# Nanobody design against an Acinetobacter DUF551 domain-containing protein

Target sequence: MEWISVEAEKPKRNKNVLLNCILRKNGRPLTCIGFWSIEPDEEPVFVLDDNFTELKGVTHWMPLPEPPKN

Starting nanobody (VHH): EVQLVESGGGVVQPGGSLRLSCAASGFSLRYHMMYWYRQAAGIERELIAAIVSKTSSIYVDSVKGRFTISRDNSENTMYLQMNSLRAEDTGLYYCARPSRRYPSENPEDMGIWGQGTLVTVSS

The predicted pose of the binder on its target:
Amino acid sequence: MEWISVEAEKPKRNKNVLLNCILRKNGRPLTCIGFWSIEPDEEPVFVLDDNFTELKGVTHWMPLPEPPKN
Amino acid sequence: EVQLVESGGGVVQPGGSLRLSCAASGFSLRYHMMYWYRQAAGIERELIAAIVSKTSSIYVDSVKGRFTISRDNSENTMYLQMNSLRAEDTGLYYCARPSRRYPSENPEDMGIWGQGTLVTVSS
Repeated sequence: MEWISVEAEKPKRNKNVLLNCILRKNGRPLTCIGFWSIEPDEEPVFVLDDNFTELKGVTHWMPLPEPPKN
Repeated sequence: EVQLVESGGGVVQPGGSLRLSCAASGFSLRYHMMYWYRQAAGIERELIAAIVSKTSSIYVDSVKGRFTISRDNSENTMYLQMNSLRAEDTGLYYCARPSRRYPSENPEDMGIWGQGTLVTVSS
């Protein structure tokens, strides 16, 4: 289980992943669920899954595990 | 091509109900904030309801308790259920997707609009 740098590789479009970012206002890390959003009419950005807002300062991502079967 | 297409408008009596649909193509509704606006003659478009998170929707006071916004992600369609309609609800109803990933009530911040569907509430 390894963090992947966003500078090395982006996750698949619109697939939820774990994101790590560094918050600009306090420099603290935040780990959250979000996705790499690519739309034909938008610049690509990372987006928080919960509220659909842009997440800035994303440094790394990691795939989410498969959901439990039962 | 990214498109929004509204439908379900019509003429109803006061107190009546209508359900509007907003079918999306070229993107998946499930990943976006989505908005309903209306425009009465001679007035700027005004926000009436929005889906602003996976679990939260907002409504302007004039429609709270009467209108319900929802989406069906498997149909890639957003809905506006309008009950207890009043004459002041008459207008063109538009669905919209913001151009940025921030909540905004300003119609100038919407990147994609549908064509509109007309709702007429006549006494």

The site on the target combined strand residues Phe35, Ser37, Val45 and Val47 with loop residues Asn14, Asn16, Glu39 to Glu42 and Asp49 to Glu54. It was rich in acidic side chains, with Phe35 and Phe52 offering aromatic surfaces. Numbering is sequential along each chain and follows no antibody scheme. All structures and binding effects described here were predicted by computation, and none was measured.

## CDR1 beside target Asn14

The first candidate, p.Tyr31Arg, replaced a binder tyrosine that hydrogen-bonded to the backbone of target Asn14 and rested against Asn14 and Phe35. It was expected to be a stronger binder and became the working design. Arginine made the same contacts, so these did not explain the gain, although a positive charge may have suited the acidic site.

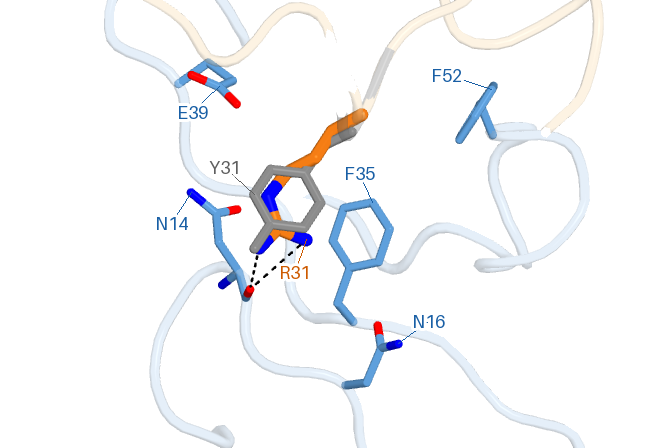
The p.Tyr31Arg swap, with the old side chain in gray, the new one in orange, and target Asn14, Asn16, Phe35, Glu39 and Phe52 in blue. Each close-up shows one of several predicted models, with close polar atoms joined by dashes; the text counts only contacts that most of the models share.

## CDR2 and CDR3 around the target's Asp49 to Glu54 loop

In CDR2, p.Lys54Asn changed a lysine that lay against target Asp49, Asp50 and Phe52, with a salt bridge to Asp49 and a backbone-to-backbone hydrogen bond to Asp50. The swap was predicted to be very harmful. Asparagine kept only the Phe52 contact, probably because it lacked lysine's reach and charge. Binder Arg31 picked up a salt bridge to Asp49, apparently without making up the loss.

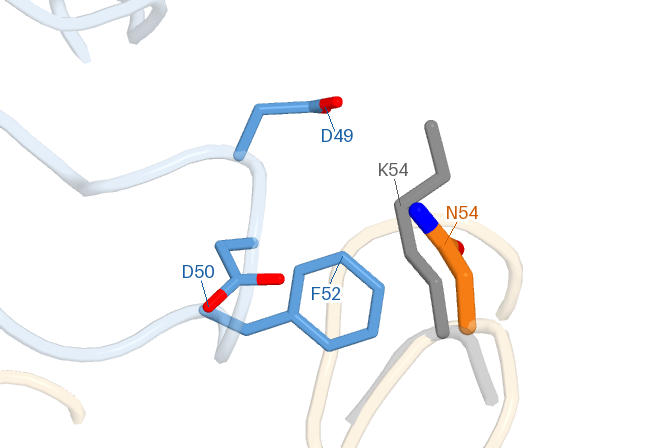
The p.Lys54Asn swap beside target Asp49, Asp50 and Phe52.

The CDR3 tyrosine changed in p.Tyr102Asp had no lasting contact with the target. This candidate was expected to be a weaker binder and was dropped. Aspartate made no stable contact either, and binder Arg101 lost its backbone hydrogen bond to target Glu54, though Arg31 gained a bridge to target Asp49. Negative charge near an acidic surface may have unsettled the loop.

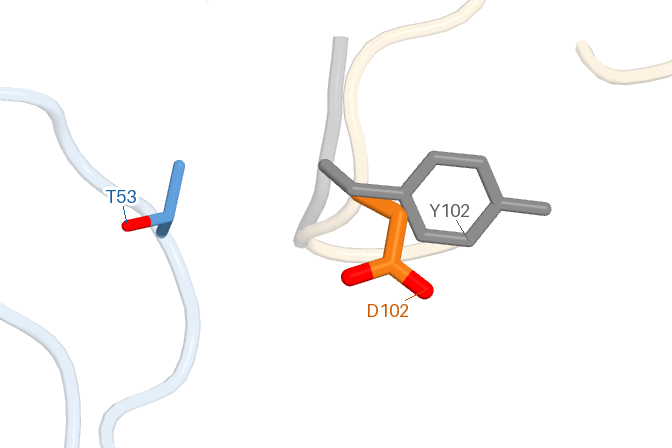
The p.Tyr102Asp swap with target Thr53.

With p.Ser53Gly, the binder gave up a side chain that touched target Asn51. The swap was predicted to be harmless but no help, so serine stayed. Glycine only grazed target Asp50, Asn51 and Phe52, suggesting that the serine contact contributed little.

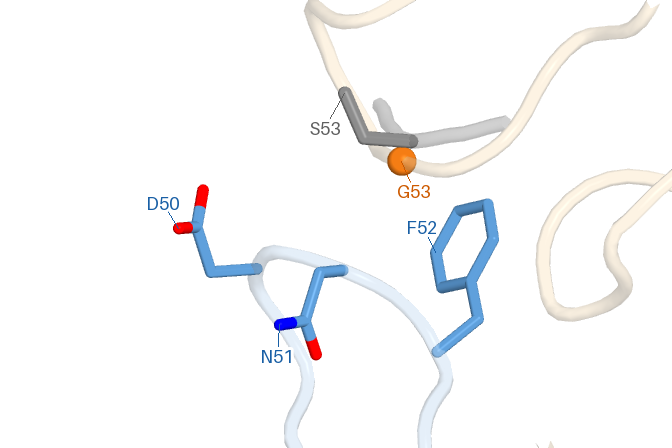
The p.Ser53Gly swap near target Asp50, Asn51 and Phe52.

Next, p.Lys54Met replaced the lysine that paired with target Asp49 and lay along Asp50 and Phe52. It was expected to hurt badly, and lysine was retained. Methionine preserved the backbone bond to Asp50 and the packing against Asp50 and Phe52, but lost Asp49, which again paired with binder Arg31. Since a long neutral side chain was not enough, lysine's charge was probably what mattered.

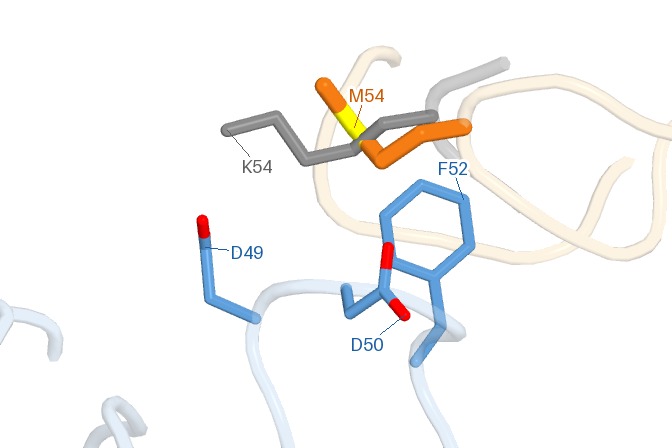
The p.Lys54Met swap with target Asp49, Asp50 and Phe52.

## The target's Glu39 loop and nearby strands

In CDR1, p.Gly26Asp added a side chain where glycine had only brushed target Glu39 and Pro40. Predicted binding was essentially unchanged, and the swap was not kept. Aspartate stayed just as peripheral, which may explain why its charge was tolerated.

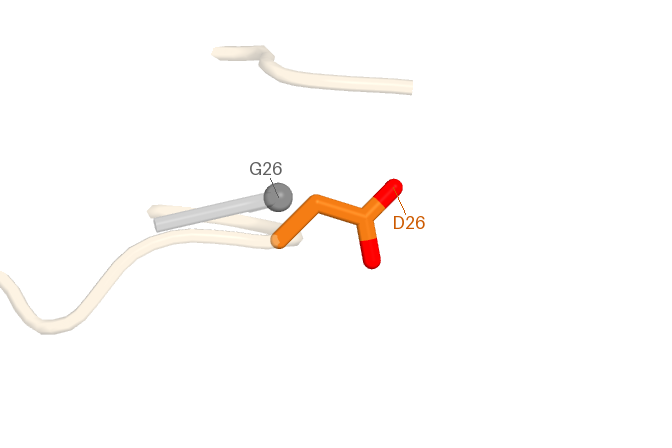
The p.Gly26Asp swap, with no target residue close enough to draw.

The CDR3 arginine replaced in p.Arg101Leu formed a salt bridge with target Glu42, hydrogen-bonded to Ser37 and the backbones of Phe52 and Glu54, and lay across Val47, Thr53 and Glu54. The swap was expected to hurt and was set aside. Leucine touched only Glu54, and binder Met33 lost its contact with target Phe52. Binder Arg100 took over the contacts with target Ser37, Val47 and the Phe52 backbone, perhaps cushioning the loss.

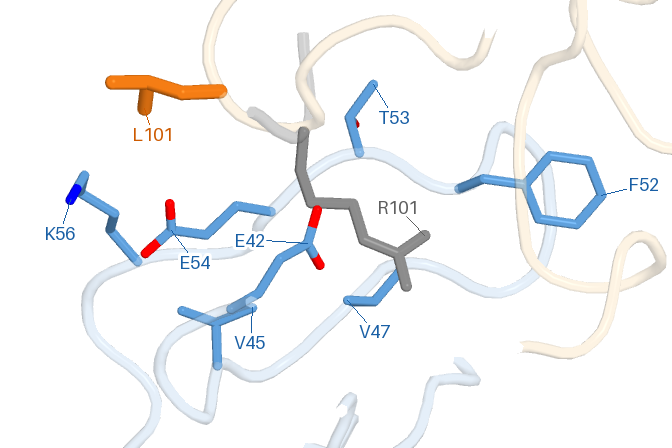
The p.Arg101Leu swap among target residues including Glu42, Val47, Phe52, Thr53 and Glu54.

## The three CDRs around target Asn51 and Phe52

The candidate p.Ser28Asn + p.Leu29Ser + p.Met33Arg altered two CDR1 residues with no persistent target contact and a methionine that leaned on target Phe52. Expected to be a stronger binder, it became the working design. Arg33 kept the Phe52 contact and added a hydrogen bond to the backbone of target Asn51, while Asn28 and Ser29 remained unengaged. Binder Arg31 traded its packing against target Asn14 for a salt bridge to Asp49, and binder Pro103 met target Thr53. Arg33 was a plausible contributor, but no candidate separated the three swaps.

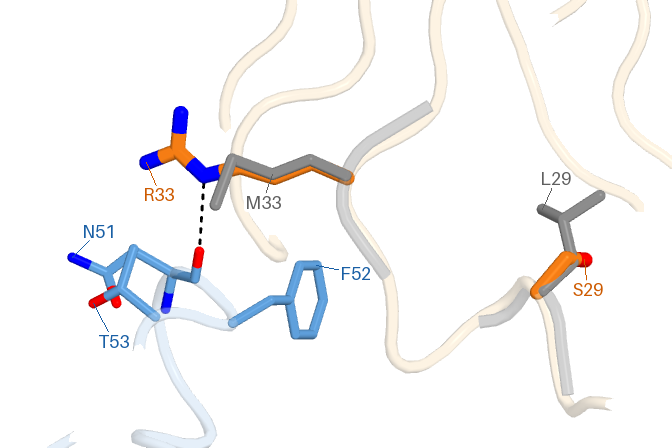
The p.Met33Arg and p.Leu29Ser swaps with target Asn51, Phe52 and Thr53.

In p.Asn28Tyr + p.Val52Ala + p.Arg101Pro, the old asparagine had no stable partner, the valine skimmed target Asn51, and the arginine held its network around target Ser37, Glu42 and Glu54. The combination was predicted to be very harmful and was discarded. No reliable binding pose emerged. Proline lacks both arginine's charge and a backbone NH, which could have mattered, but the other swaps may have shared the blame.

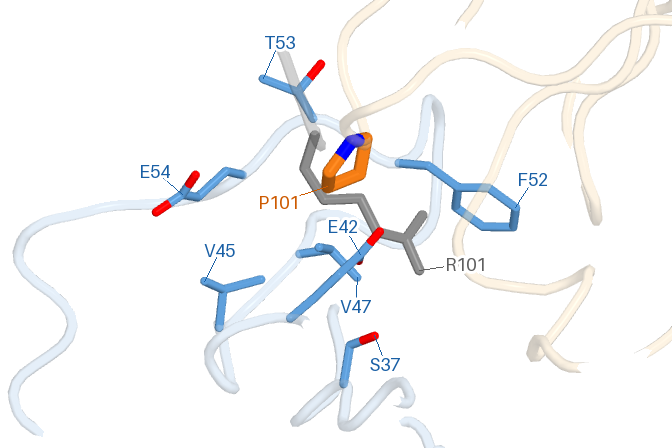
The p.Arg101Pro swap with target residues including Ser37, Glu42, Val47 and Glu54.

Another combination was p.Gly26Glu + p.Arg31Tyr + p.Ser53Ile. Binder Gly26 sat at the fringe of target Glu39 and Pro40, and Ser53 touched target Asn51. Arg31 by now hydrogen-bonded to target Asn16 and the Asn14 backbone, rested on Phe35 and paired with Asp49. A much weaker binder was expected, so the working design stood. The complex could not be modelled with confidence, leaving the cause open, although one swap undid the earlier gain at position 31.

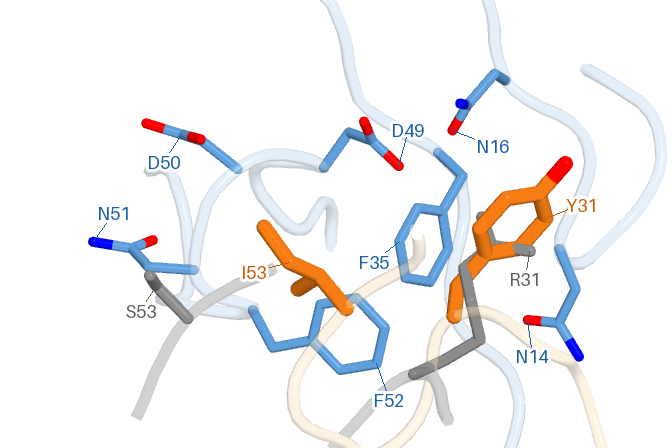
The p.Arg31Tyr and p.Ser53Ile swaps with target residues including Asn14, Asn16, Phe35, Asp49 and Asn51.

## CDR3 and CDR1 along target Ser37 to Glu42

The swap p.Glu105Leu removed a CDR3 acid that had no regular contact with the target. It was predicted to be neutral and was not carried forward. Leucine also stayed clear, but binder Arg101 let go of target Ser37, Glu42 and Val47 while Arg100 engaged target Phe35, Ser37 and Glu39. These shifts may have cancelled out.

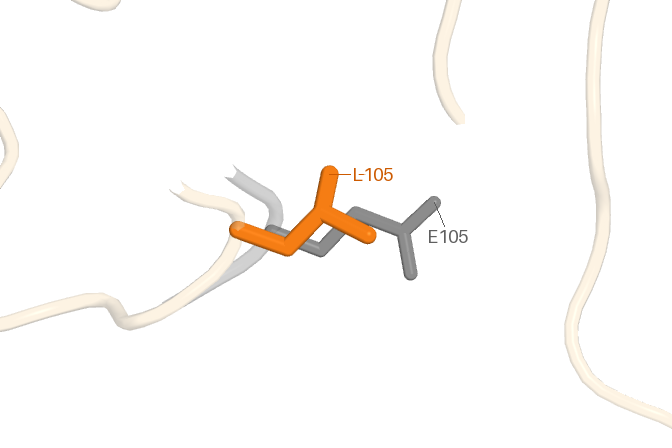
The p.Glu105Leu swap, with no target residue within drawing range.

In CDR1, p.Phe27Tyr added a hydroxyl to a ring that scarcely reached target Glu39. This was expected to hurt severely, and phenylalanine stayed. No dependable pose was obtained. So faint a contact could not explain the result, but the ring may have supported the shape of CDR1.

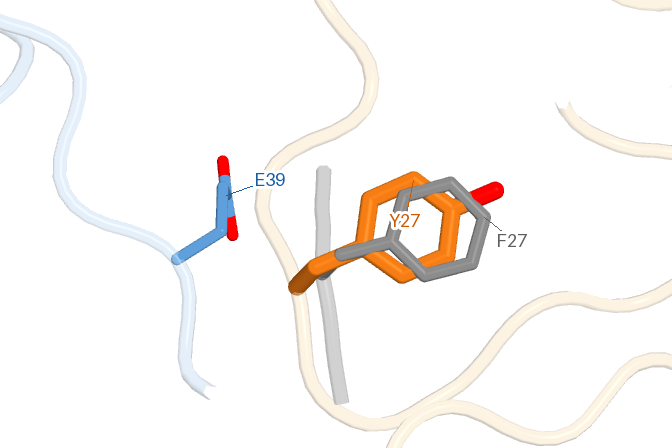
The p.Phe27Tyr variant laid onto the earlier design's pose, beside target Glu39.

Three binder arginines changed in p.Arg31Tyr + p.Arg33Gln + p.Arg101Tyr. The first had engaged target Asn14, Asn16, Phe35 and Asp49, the second Asn51 and Phe52, and the third Ser37, Glu42, Val47 and Phe52 to Glu54. The candidate was expected to be a far weaker binder and was dropped. Tyr31 merely rested against target Asn14 and Phe35, Gln33 kept only the bond to target Asn51, and Tyr101 touched only target Glu54. Binder Arg100 inherited several of Arg101's bonds, but losing three positive charges probably outweighed that.

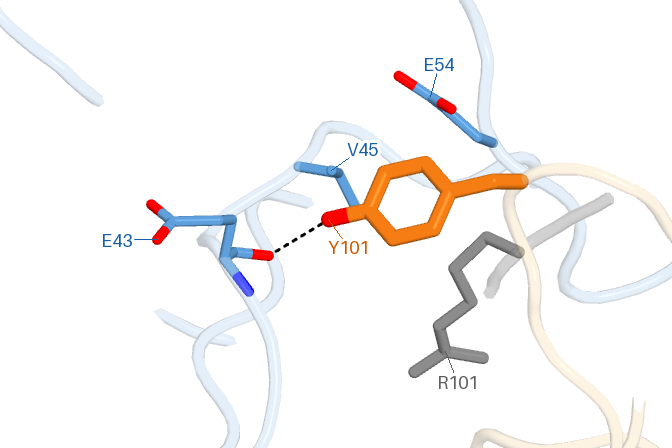
The p.Arg101Tyr swap with target Glu43, Val45 and Glu54, the old binder laid onto the new pose.

The candidate p.Tyr102Ser changed the CDR3 tyrosine that lacked a steady target partner. The swap was predicted to be helpful and entered the working design. Serine made no lasting contact itself, but the backbone of binder Arg100 gained a hydrogen bond to target Glu42, and Arg101's salt bridge moved from target Glu42 to Glu39. Given the result with aspartate, a small uncharged residue may have let the loop settle without adding repulsion.

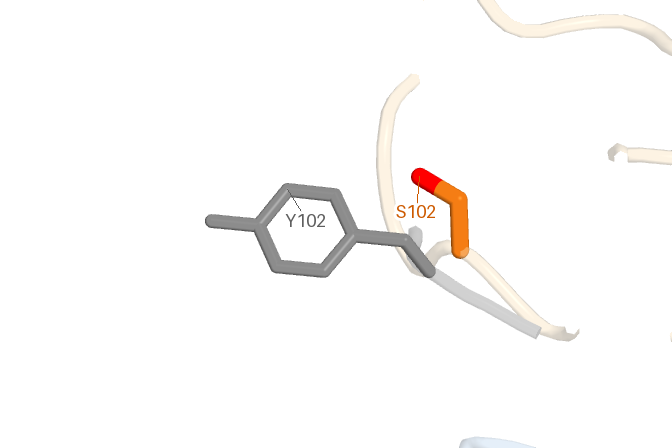
The p.Tyr102Ser swap, with no target residue near enough to show.

In p.His32Ser + p.Arg100Asp + p.Arg101Ala, the old histidine touched and hydrogen-bonded to target Glu39, and Arg100 made the backbone bond to target Glu42. Arg101 bonded to target Ser37 and Glu39 while lying over Phe35, Val47, Thr53 and Glu54. Together the swaps were predicted to be highly harmful, and none was kept. The binder could not be placed reliably, plausibly because it had lost partners for the acidic loop and gained an acid of its own.

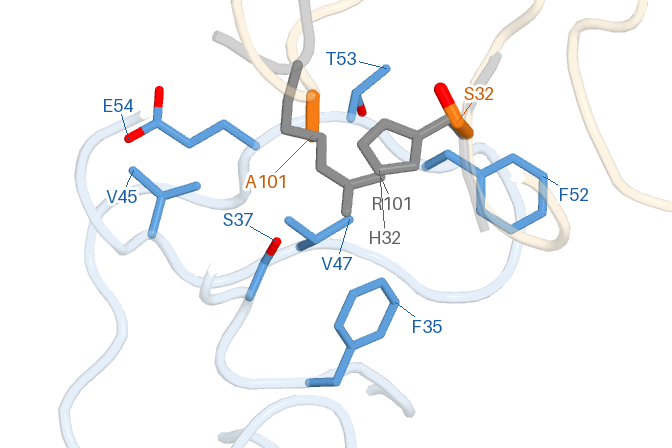
The p.Arg101Ala and p.His32Ser swaps laid onto the earlier design's pose, with target residues including Phe35, Ser37, Val47 and Glu54.

With p.Phe27Ile, a branched side chain replaced the ring at the edge of target Glu39. A weaker binder was expected, and the swap was rejected. Ile27 reached target Pro40, the Asn28 backbone bonded to target Glu39, and Ile112 met target Asp41. However, binder His32 lost its hold on target Glu39, and Val2 lost target Asp41. As with tyrosine, the result suggested that phenylalanine helped position CDR1.

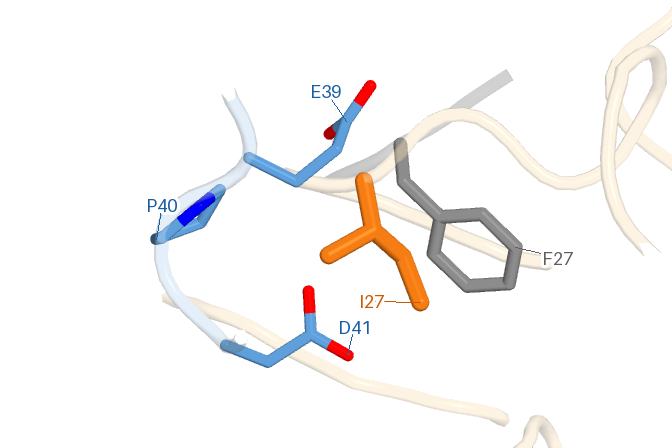
The p.Phe27Ile swap beside target Glu39, Pro40 and Asp41.

## The periphery and the target's Phe35 patch

The CDR2 swap p.Ile58Val shortened a residue with no sustained target contact. It was expected neither to help nor to hurt, and isoleucine remained. Valine also stayed out of the interface, so the missing methyl group probably mattered little.

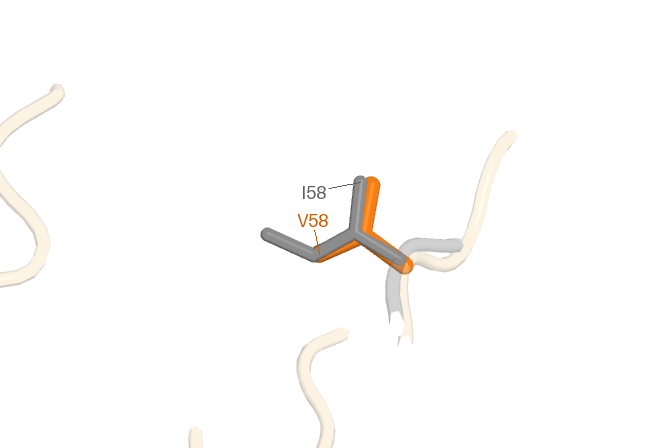
The p.Ile58Val swap, with no target residue close enough to appear.

In p.Asn28Ser + p.Arg31Tyr + p.Ser99Ala, the asparagine had no stable contact, the arginine engaged target Asn14, Asn16, Phe35 and Asp49, and Ser99 grazed target Glu42. The set was expected to hurt greatly and was not adopted. Tyr31 lay against target Asn14 and Phe35 without the hydrogen bonds or salt bridge, and binder Arg33 lost target Phe52. Contacts at binder positions 28 and 99 were unchanged. Losing Arg31 likely contributed, in line with the first candidate, though its share was not isolated.

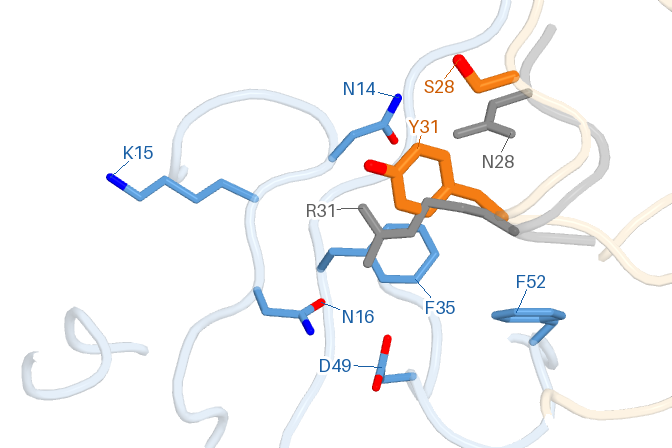
The p.Arg31Tyr and p.Asn28Ser swaps with target residues including Asn14, Asn16, Phe35 and Asp49.

## The whole interface

The best design carried p.Ser28Asn + p.Leu29Ser + p.Tyr31Arg + p.Met33Arg + p.Tyr102Ser. It was expected to be a much stronger binder than the starting nanobody, and its interface was modelled with confidence.

Final sequence: EVQLVESGGGVVQPGGSLRLSCAASGFNSRRHRMYWYRQAAGIERELIAAIVSKTSSIYVDSVKGRFTISRDNSENTMYLQMNSLRAEDTGLYYCARPSRRSPSENPEDMGIWGQGTLVTVSS

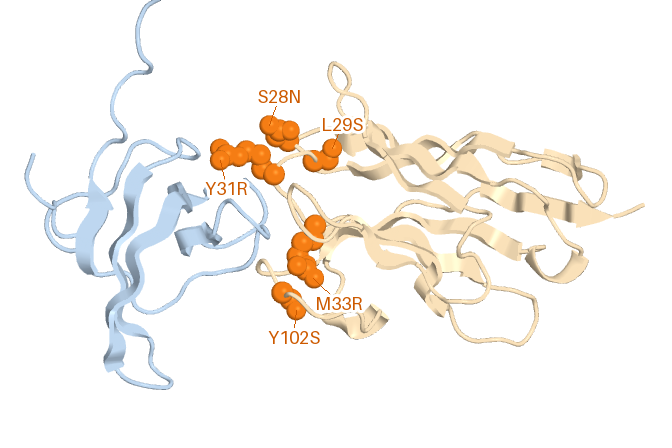
The final complex, with the target in pale blue, the binder in pale orange and side chains that differ from the start as orange spheres.

The predictions favored long, positively charged side chains that could both pair with the target's acids and lie against its nonpolar surfaces. Single swaps supported arginine at binder position 31 (target Phe35 and Asp49), lysine at 54 (target Asp49 and Phe52) and arginine at 101 (target Ser37, Glu39 or Glu42, and Val47). Arg33, against target Asn51 to Thr53, was favored only as part of a group. Binder Val2, His32, Arg97 and the Arg100 backbone lined the target's Glu39 to Glu42 loop, but none was tested alone.

Behind these contacts, the predictions favored phenylalanine at binder position 27 and a small, neutral serine at 102, while the single swaps at 26, 53, 58 and 105 made little difference. They argued against neutral replacements at 31, 54 or 101, against aspartate at 102, and against assuming that a residue with few target contacts was free to change.